User: The target is shikimate kinase from Reichenbachiella, and the starting design is a 65-residue minibinder.

Target sequence: MKYPEKIFLVGMPGSGKSTLGKKLAEKLDRNFFDLDAEIERMAGWVIPDIFAQVGEDYFRELENSVLLMLIRLNEPAVIATGGGAPCHYDNMDQMNAAGTTIFLDTPLQVLVERVKQEKSSRPLVNEMADDSLTQDMETLYKKRLPQYEEASFTTNSTLEDVLLHLETIKS

Starting binder: MKFAEQAEKNFKDPEFLKRFKKIDKEDLLEIFDRMDAAVEERRKKGKEPEPISFKKMKKLYKAAL

How does this design sit on the target?

Model: The predictions give it no reliable placement, so it has no contacts to describe. All structures and binding effects here are computed estimates, untested by experiment. Each variant changes the binder's parent sequence, meaning the best design up to that point.

User: Do glutamine in place of Ile23 and methionine in place of Asp24 favour binding or disfavour it?

Model: They are predicted to disfavour it, so the parent sequence stays. A binder loop trades a hydrophobic side chain for a polar one, and an acidic one for a hydrophobic one. Neither design has a dependable pose, so contacts cannot explain the decline.

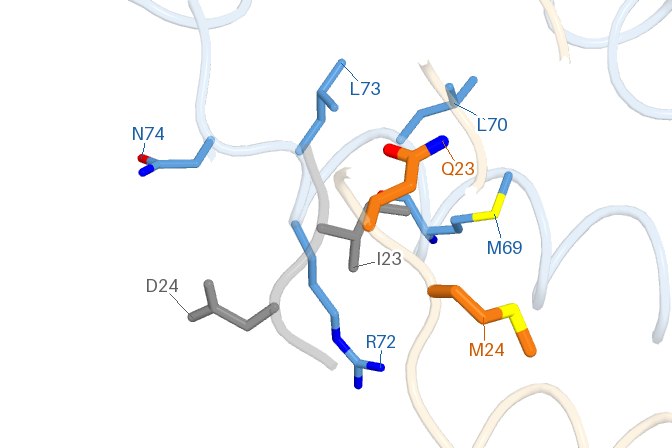
Glutamine in place of Ile23 and methionine in place of Asp24, with target Met69, Arg72, Leu73 and Asn74; old side chains are gray, new ones orange and target residues blue. Only one of the repeated predictions is pictured each time, with dashes for its possible hydrogen bonds; the text follows the consensus of the predictions, so the two can differ.

User: Is glycine in place of Ala38 bad news for binding?

Model: Neither good nor bad, by the prediction, and the mutation is not kept. Glycine removes a methyl group from the binder's third helix and generally makes helices more flexible, but the placement is uncertain with either residue.

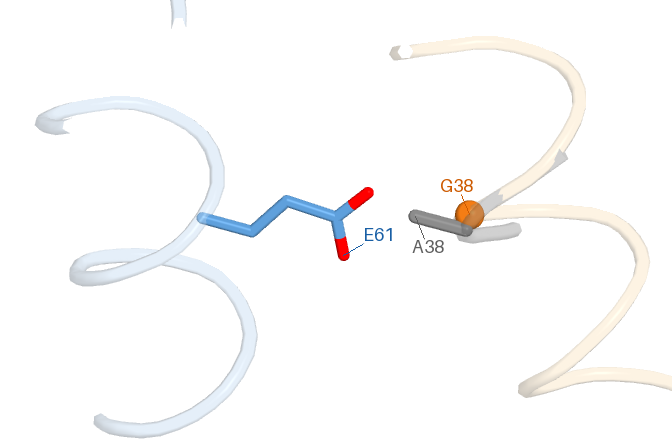
Glycine in place of Ala38, with target Glu61.

User: With serine in place of Asp27 and leucine in place of Ile31, does the variant bind more tightly or more loosely than the parent sequence?

Model: More loosely, as modelled, so it is dropped. The third helix loses a negative charge, and a hydrophobic side chain changes shape. With no settled pose before or after, the cause stays open.

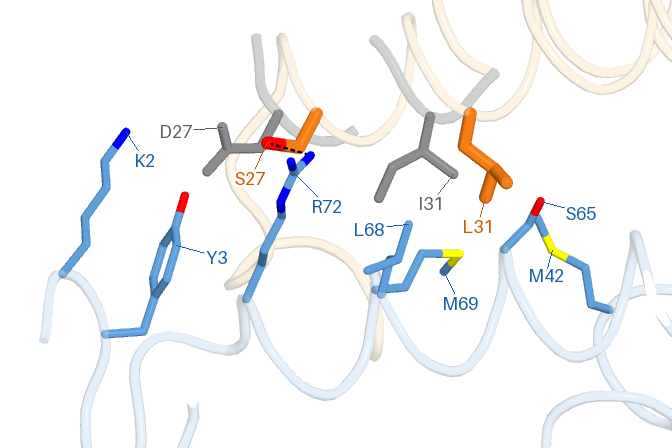
Serine in place of Asp27 and leucine in place of Ile31, with target Lys2, Tyr3, Met69 and Arg72.

User: Is the variant with proline in place of Ile52 worth synthesizing for tighter binding?

Model: Likely yes: predicted binding improves, and this becomes the parent sequence. The binder now takes a definite position, with Pro52 just grazing target Tyr58. So slight a contact hardly explains the gain. Proline restricts the backbone, so it may help by steadying its loop.

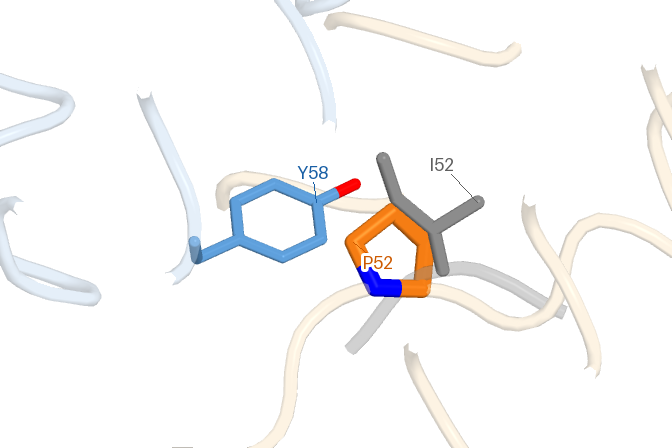
Proline in place of Ile52, with target Tyr58.

User: Do tyrosine in place of Ile31 and tyrosine in place of Phe54 favour binding or disfavour it?

Model: They strongly disfavour it in the prediction, and neither is kept. Binder Ile31 nestles against target Ser65, Leu68, Met69 and Arg72, while binder Phe54 brushes target Tyr58 and Leu62. The variant cannot be placed reliably. A large ring with a hydroxyl may fit poorly where isoleucine sits, though either mutation could be responsible.

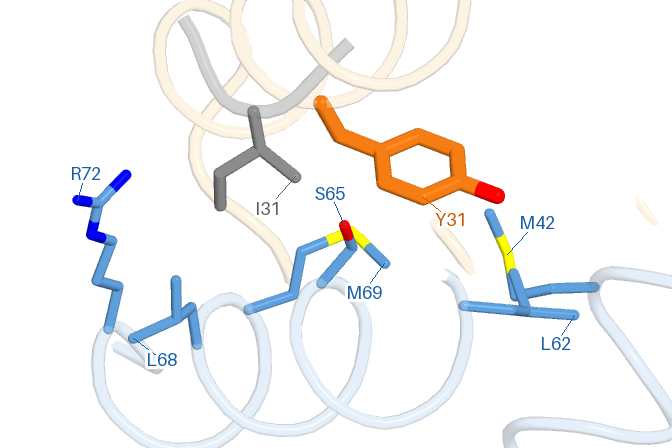
Tyrosine in place of Ile31, with target Ser65, Leu68, Met69 and Arg72.

User: Are aspartate in place of Glu30 and aspartate in place of Phe32 bad news for binding?

Model: Yes, predicted binding is far worse, so the parent sequence stands. Binder Glu30 forms a salt bridge with target Arg72, and binder Phe32 rests on target Met69; the variant has no clear pose. The shorter acid may not reach the arginine, and a charge is probably a poor substitute for a ring beside methionine.

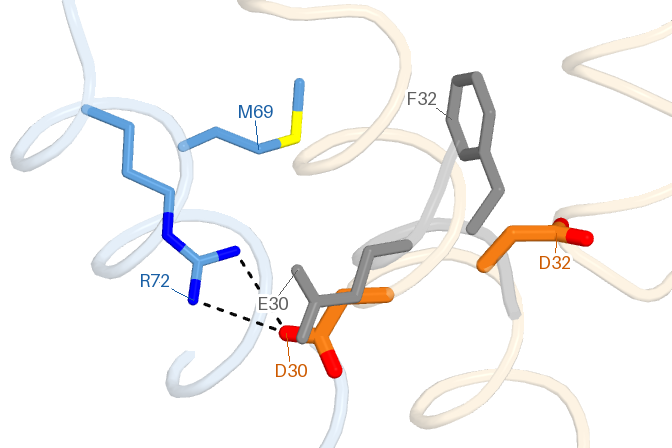
Aspartate in place of both Glu30 and Phe32, with target Met69 and Arg72.

User: With tyrosine in place of Arg42 and tryptophan in place of Pro51, is binding tighter or looser?

Model: Looser, by the prediction, and both are discarded. Binder Arg42 lies against target Val54 and hydrogen-bonds to its backbone. Tyrosine bonds to the backbone of target Asp57 instead, also contacting Tyr58 and Glu61. Binder position 51 moves from target Tyr58 to Leu62. Elsewhere, binder Asp24 loses its hydrogen bond to target Asn74, suggesting that the bulky rings shift the binder.

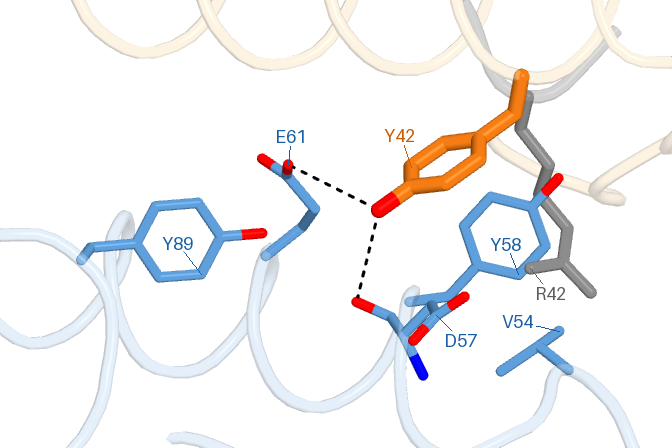
Tyrosine in place of Arg42, with target Val54, Asp57, Tyr58 and Glu61.

User: Is the variant with glutamate in place of Asp27 and leucine in place of Pro51 worth making?

Model: Likely yes: computed binding is far better, and both mutations join Pro52 in the parent sequence. Binder Glu27 keeps aspartate's hydrogen bond to target Tyr3 and its contact with Arg72, while adding packing on Tyr3 and a salt bridge to target Lys2. Binder Leu51 covers target Val54 as well as the Tyr58 that proline touches. Longer reach plausibly helps at both sites, but their shares cannot be separated.

Elsewhere, binder Asp13 pairs with target Arg41, and binder Met35 gains target Met42 and Val66. Some contacts go, including that of binder Phe20 with target Met42.

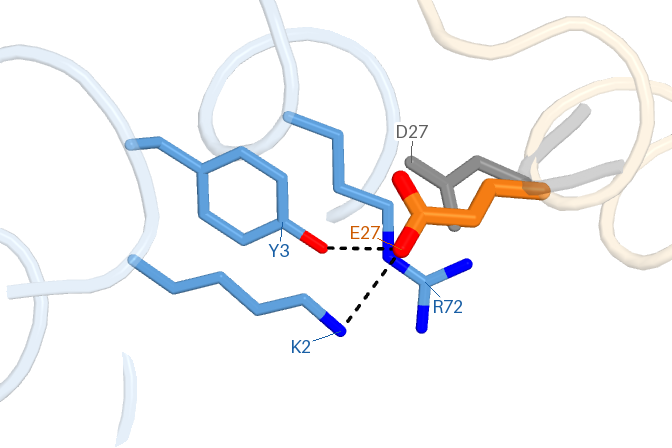
Glutamate in place of Asp27, with target Lys2, Tyr3 and Arg72.

User: Do tryptophan in place of Arg19 and valine in place of Met57 favour binding or disfavour it?

Model: They are predicted to disfavour it heavily and are not carried forward. Binder Arg19 leans on target Phe33 and forms a salt bridge with Glu38, despite the like charge of target Arg41 nearby. Binder Met57 only skims target Met42. The variant has no trustworthy pose, perhaps because tryptophan cannot supply the charge, though valine may also weaken the fourth helix.

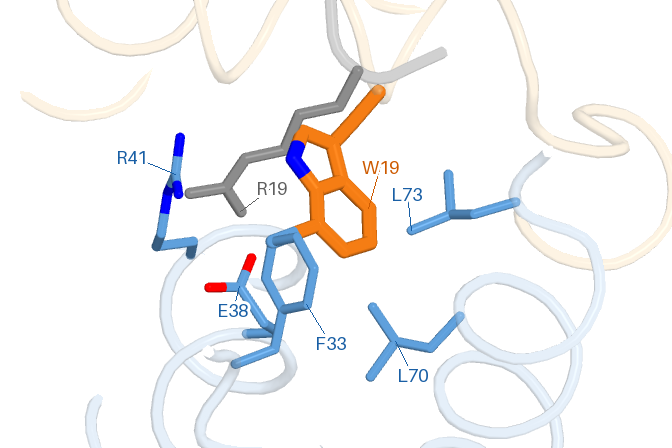
Tryptophan in place of Arg19, with target Phe33, Glu38 and Arg41.

User: Are lysine in place of Ala38 and leucine in place of Glu50 bad news?

Model: Yes, very bad news for predicted binding, and the parent sequence is unchanged. Binder Ala38 sits against target Tyr58, and binder Glu50 grazes target Trp45. The variant's placement is uncertain. Lysine may crowd the helix's close approach to the target, but the loop mutation could matter too.

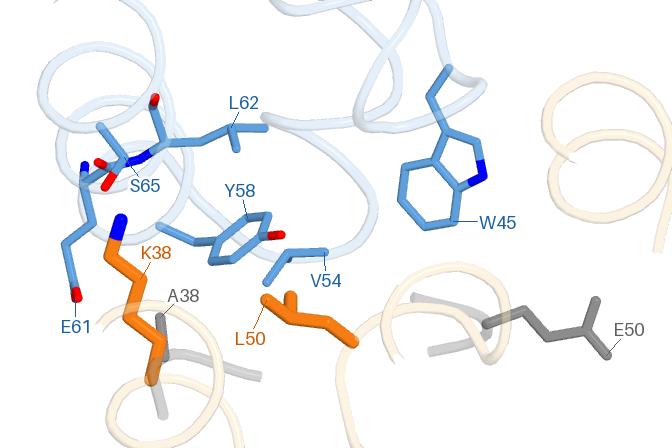
Lysine in place of Ala38 and leucine in place of Glu50, laid onto the earlier design's pose, with target Trp45, Tyr58 and Glu61.

User: With arginine in place of Lys22 and valine in place of Ile23, does the variant bind more tightly or more loosely?

Model: Much more loosely, as computed, so it is set aside. Binder Lys22 makes a salt bridge with target Glu75 and a backbone-to-backbone hydrogen bond with target Asn74. Binder Ile23 fits against target Met69, Arg72 and Leu73. Both mutations are conservative, yet no clear pose remains, which suggests that exact length or shape matters here.

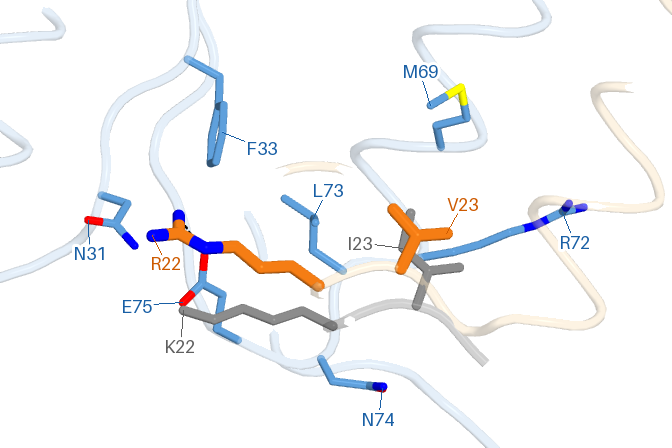
Arginine in place of Lys22 and valine in place of Ile23, with target Met69, Leu73, Asn74 and Glu75.

User: Is the variant with glutamine in place of Ala7 worth synthesizing?

Model: No, it is expected to bind far worse, and alanine stays. Ala7, in the binder's first helix, lightly touches the target from Arg41 to Gly44. With glutamine, the binder no longer docks convincingly. There is probably little room here, so a light contact need not mean space to fill.

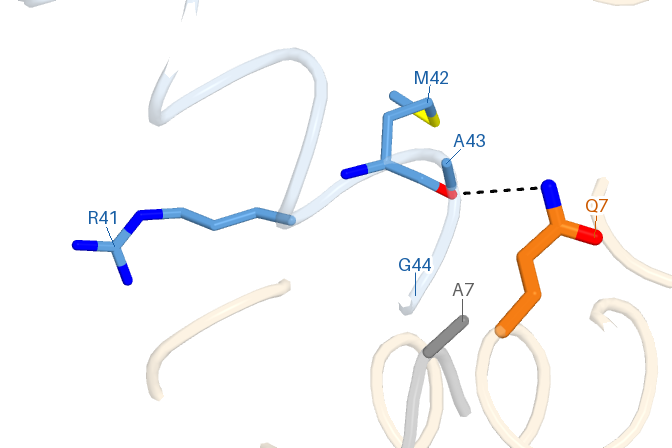
Glutamine in place of Ala7, with target Arg41, Met42, Ala43 and Gly44.

User: Do leucine in place of Asp13 and glutamine in place of Glu30 favour binding or disfavour it?

Model: They sharply disfavour it in the prediction, so both acids stay. Binder Asp13 and Glu30 form salt bridges with target Arg41 and Arg72 respectively, whereas neither neutral replacement holds a steady contact. The first helix also rearranges, with binder Asn10 moving its hydrogen bond from the backbone of target Arg41 to that of Gly44. Lost charge pairing is a likely cause.

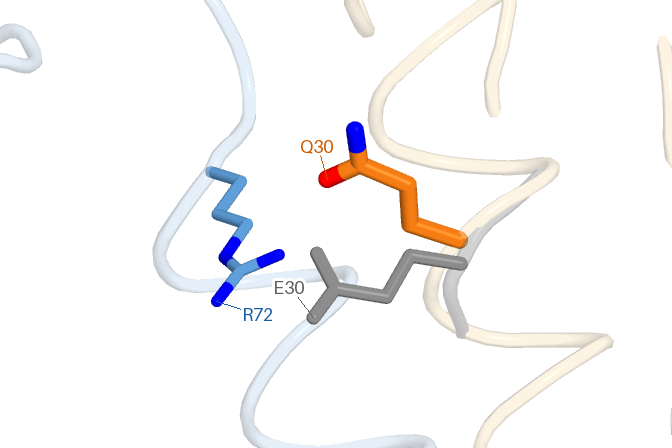
Glutamine in place of Glu30, with target Arg72.

User: Are phenylalanine in place of Ala38 and leucine in place of Pro52 bad news for binding?

Model: Yes, modelled binding is worse, and neither is retained. Binder Phe38 reaches target Glu61 as well as Tyr58. However, binder Pro52 rests on target Ala43 in the current parent sequence, and leucine merely brushes target Tyr58. The bridge from binder Asp13 to target Arg41 also disappears. Added bulk, a floppier loop or both may outweigh the new packing.

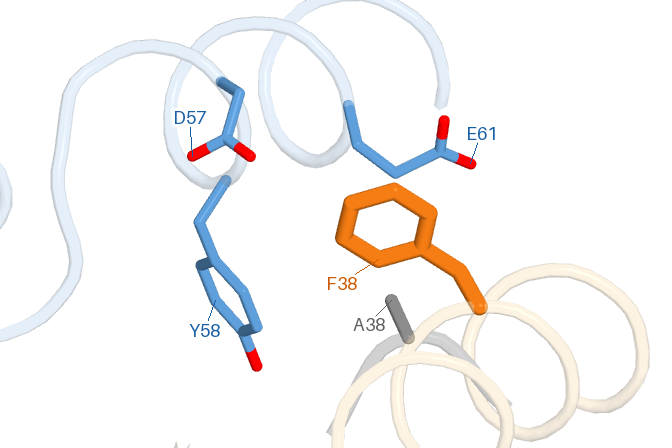
Phenylalanine in place of Ala38, with target Asp57, Tyr58 and Glu61.

User: With aspartate in place of Arg19, is binding tighter or looser than for the parent sequence?

Model: Far looser, by the prediction, so arginine stays. Aspartate still touches target Phe33 and removes the like charge beside target Arg41, but it loses the salt bridge to target Glu38. Binder Asp13 also loses its bridge. Together with the tryptophan variant, this suggests that pairing with target Glu38 matters more than avoiding target Arg41.

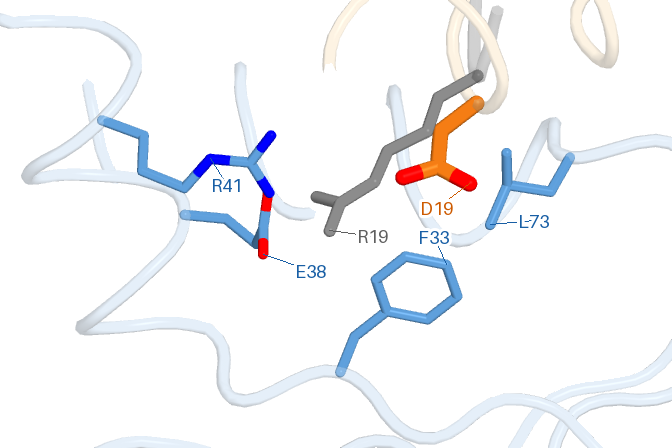
Aspartate in place of Arg19, with target Phe33, Glu38 and Arg41.

User: Is the variant with threonine in place of Arg42 worth making for tighter binding?

Model: No, it is predicted to bind worse and is not kept. In this parent sequence, binder Arg42 lies along target Tyr58 and forms a salt bridge with Glu61. Threonine scarcely reaches target Val54 and Tyr58. A new bridge from binder Lys45 to target Asp57 apparently does not make up for the long, charged side chain.

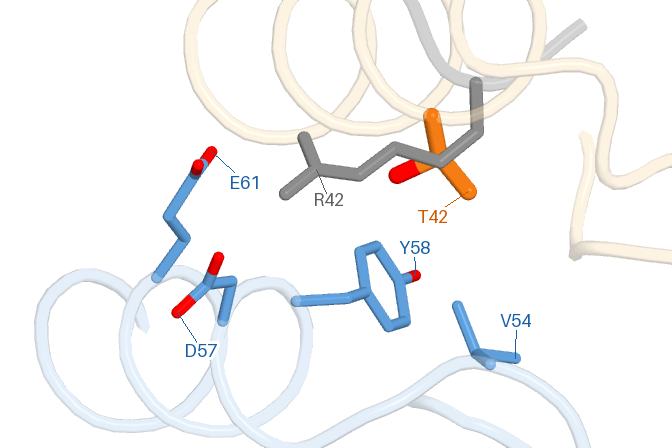
Threonine in place of Arg42, with target Val54, Asp57, Tyr58 and Glu61.

User: Do methionine in place of Ala7 and methionine in place of Glu50 favour binding or disfavour it?

Model: They greatly disfavour it, as modelled, and are dropped. Binder Met7 presses on target Met42, while position 50 trades a faint contact with target Trp45 for faint ones with Gln53 and Val54. Binder Met35 loses target Met42 and Val66, and binder Asp13 loses its salt bridge. As with glutamine, bulk at position 7 may displace the binder, although this variant does not isolate it.

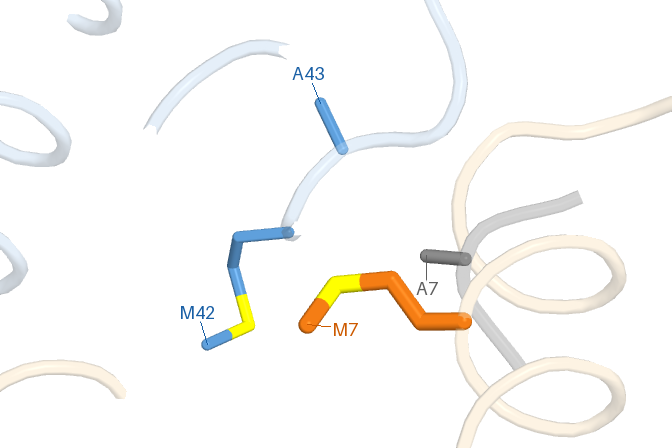
Methionine in place of Ala7, with the old binder laid onto the new pose and target Met42 and Ala43 drawn.

User: Are lysine in place of Glu41 and alanine in place of Glu48 bad news for binding?

Model: No, they are good news: predicted binding improves, and both are kept. Binder Glu41 holds a negative charge close to target Glu61, and lysine turns that into a salt bridge. Binder Ala38 also gains contact with that glutamate. Position 48 has no steady target contact before or after, so the charge reversal is the likelier explanation, though it is not tested alone.

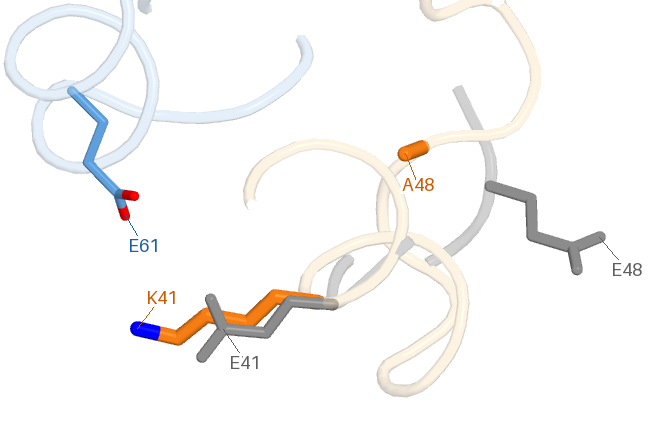
Lysine in place of Glu41 and alanine in place of Glu48, with target Glu61.

User: Which design is best overall?

Model: That last variant, which carries Glu27, Lys41, Ala48, Leu51 and Pro52. It is predicted to bind far better than the start, with a confidently modelled interface.

Final binder: MKFAEQAEKNFKDPEFLKRFKKIDKEELLEIFDRMDAAVEKRRKKGKAPELPSFKKMKKLYKAAL

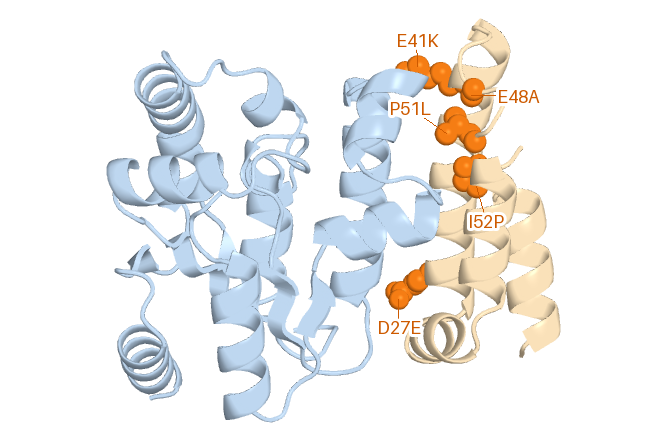
The final complex, with the target pale blue, the binder pale orange and side chains that differ from the start as orange spheres.

User: What does this target want from a binder?

Model: The predictions favour hydrophobic packing bordered by matched charges. Binder Phe20, Ile23, Leu28, Ile31 and Met35 gather around target Met69, while binder Phe16, Met35 and Phe54 cover target Met42. Binder Ala38, Val39 and Leu51 meet target Tyr58, and proline is favoured at loop position 52.

Around these, the predictions favour binder acids at 27 and 30, facing target Lys2 and Arg72. They favour positive side chains at binder 19, facing target Glu38, at 22, facing target Glu75, and at 41 and 42, facing the target's Asp57 and Glu61 patch.

They disfavour enlarging binder Ala7 or replacing Arg19 or Arg42 with uncharged or acidic residues. Bulk at binder 38 and changes to Ile23, Glu30 or Ile31 also look best avoided, though that evidence comes only from paired mutations.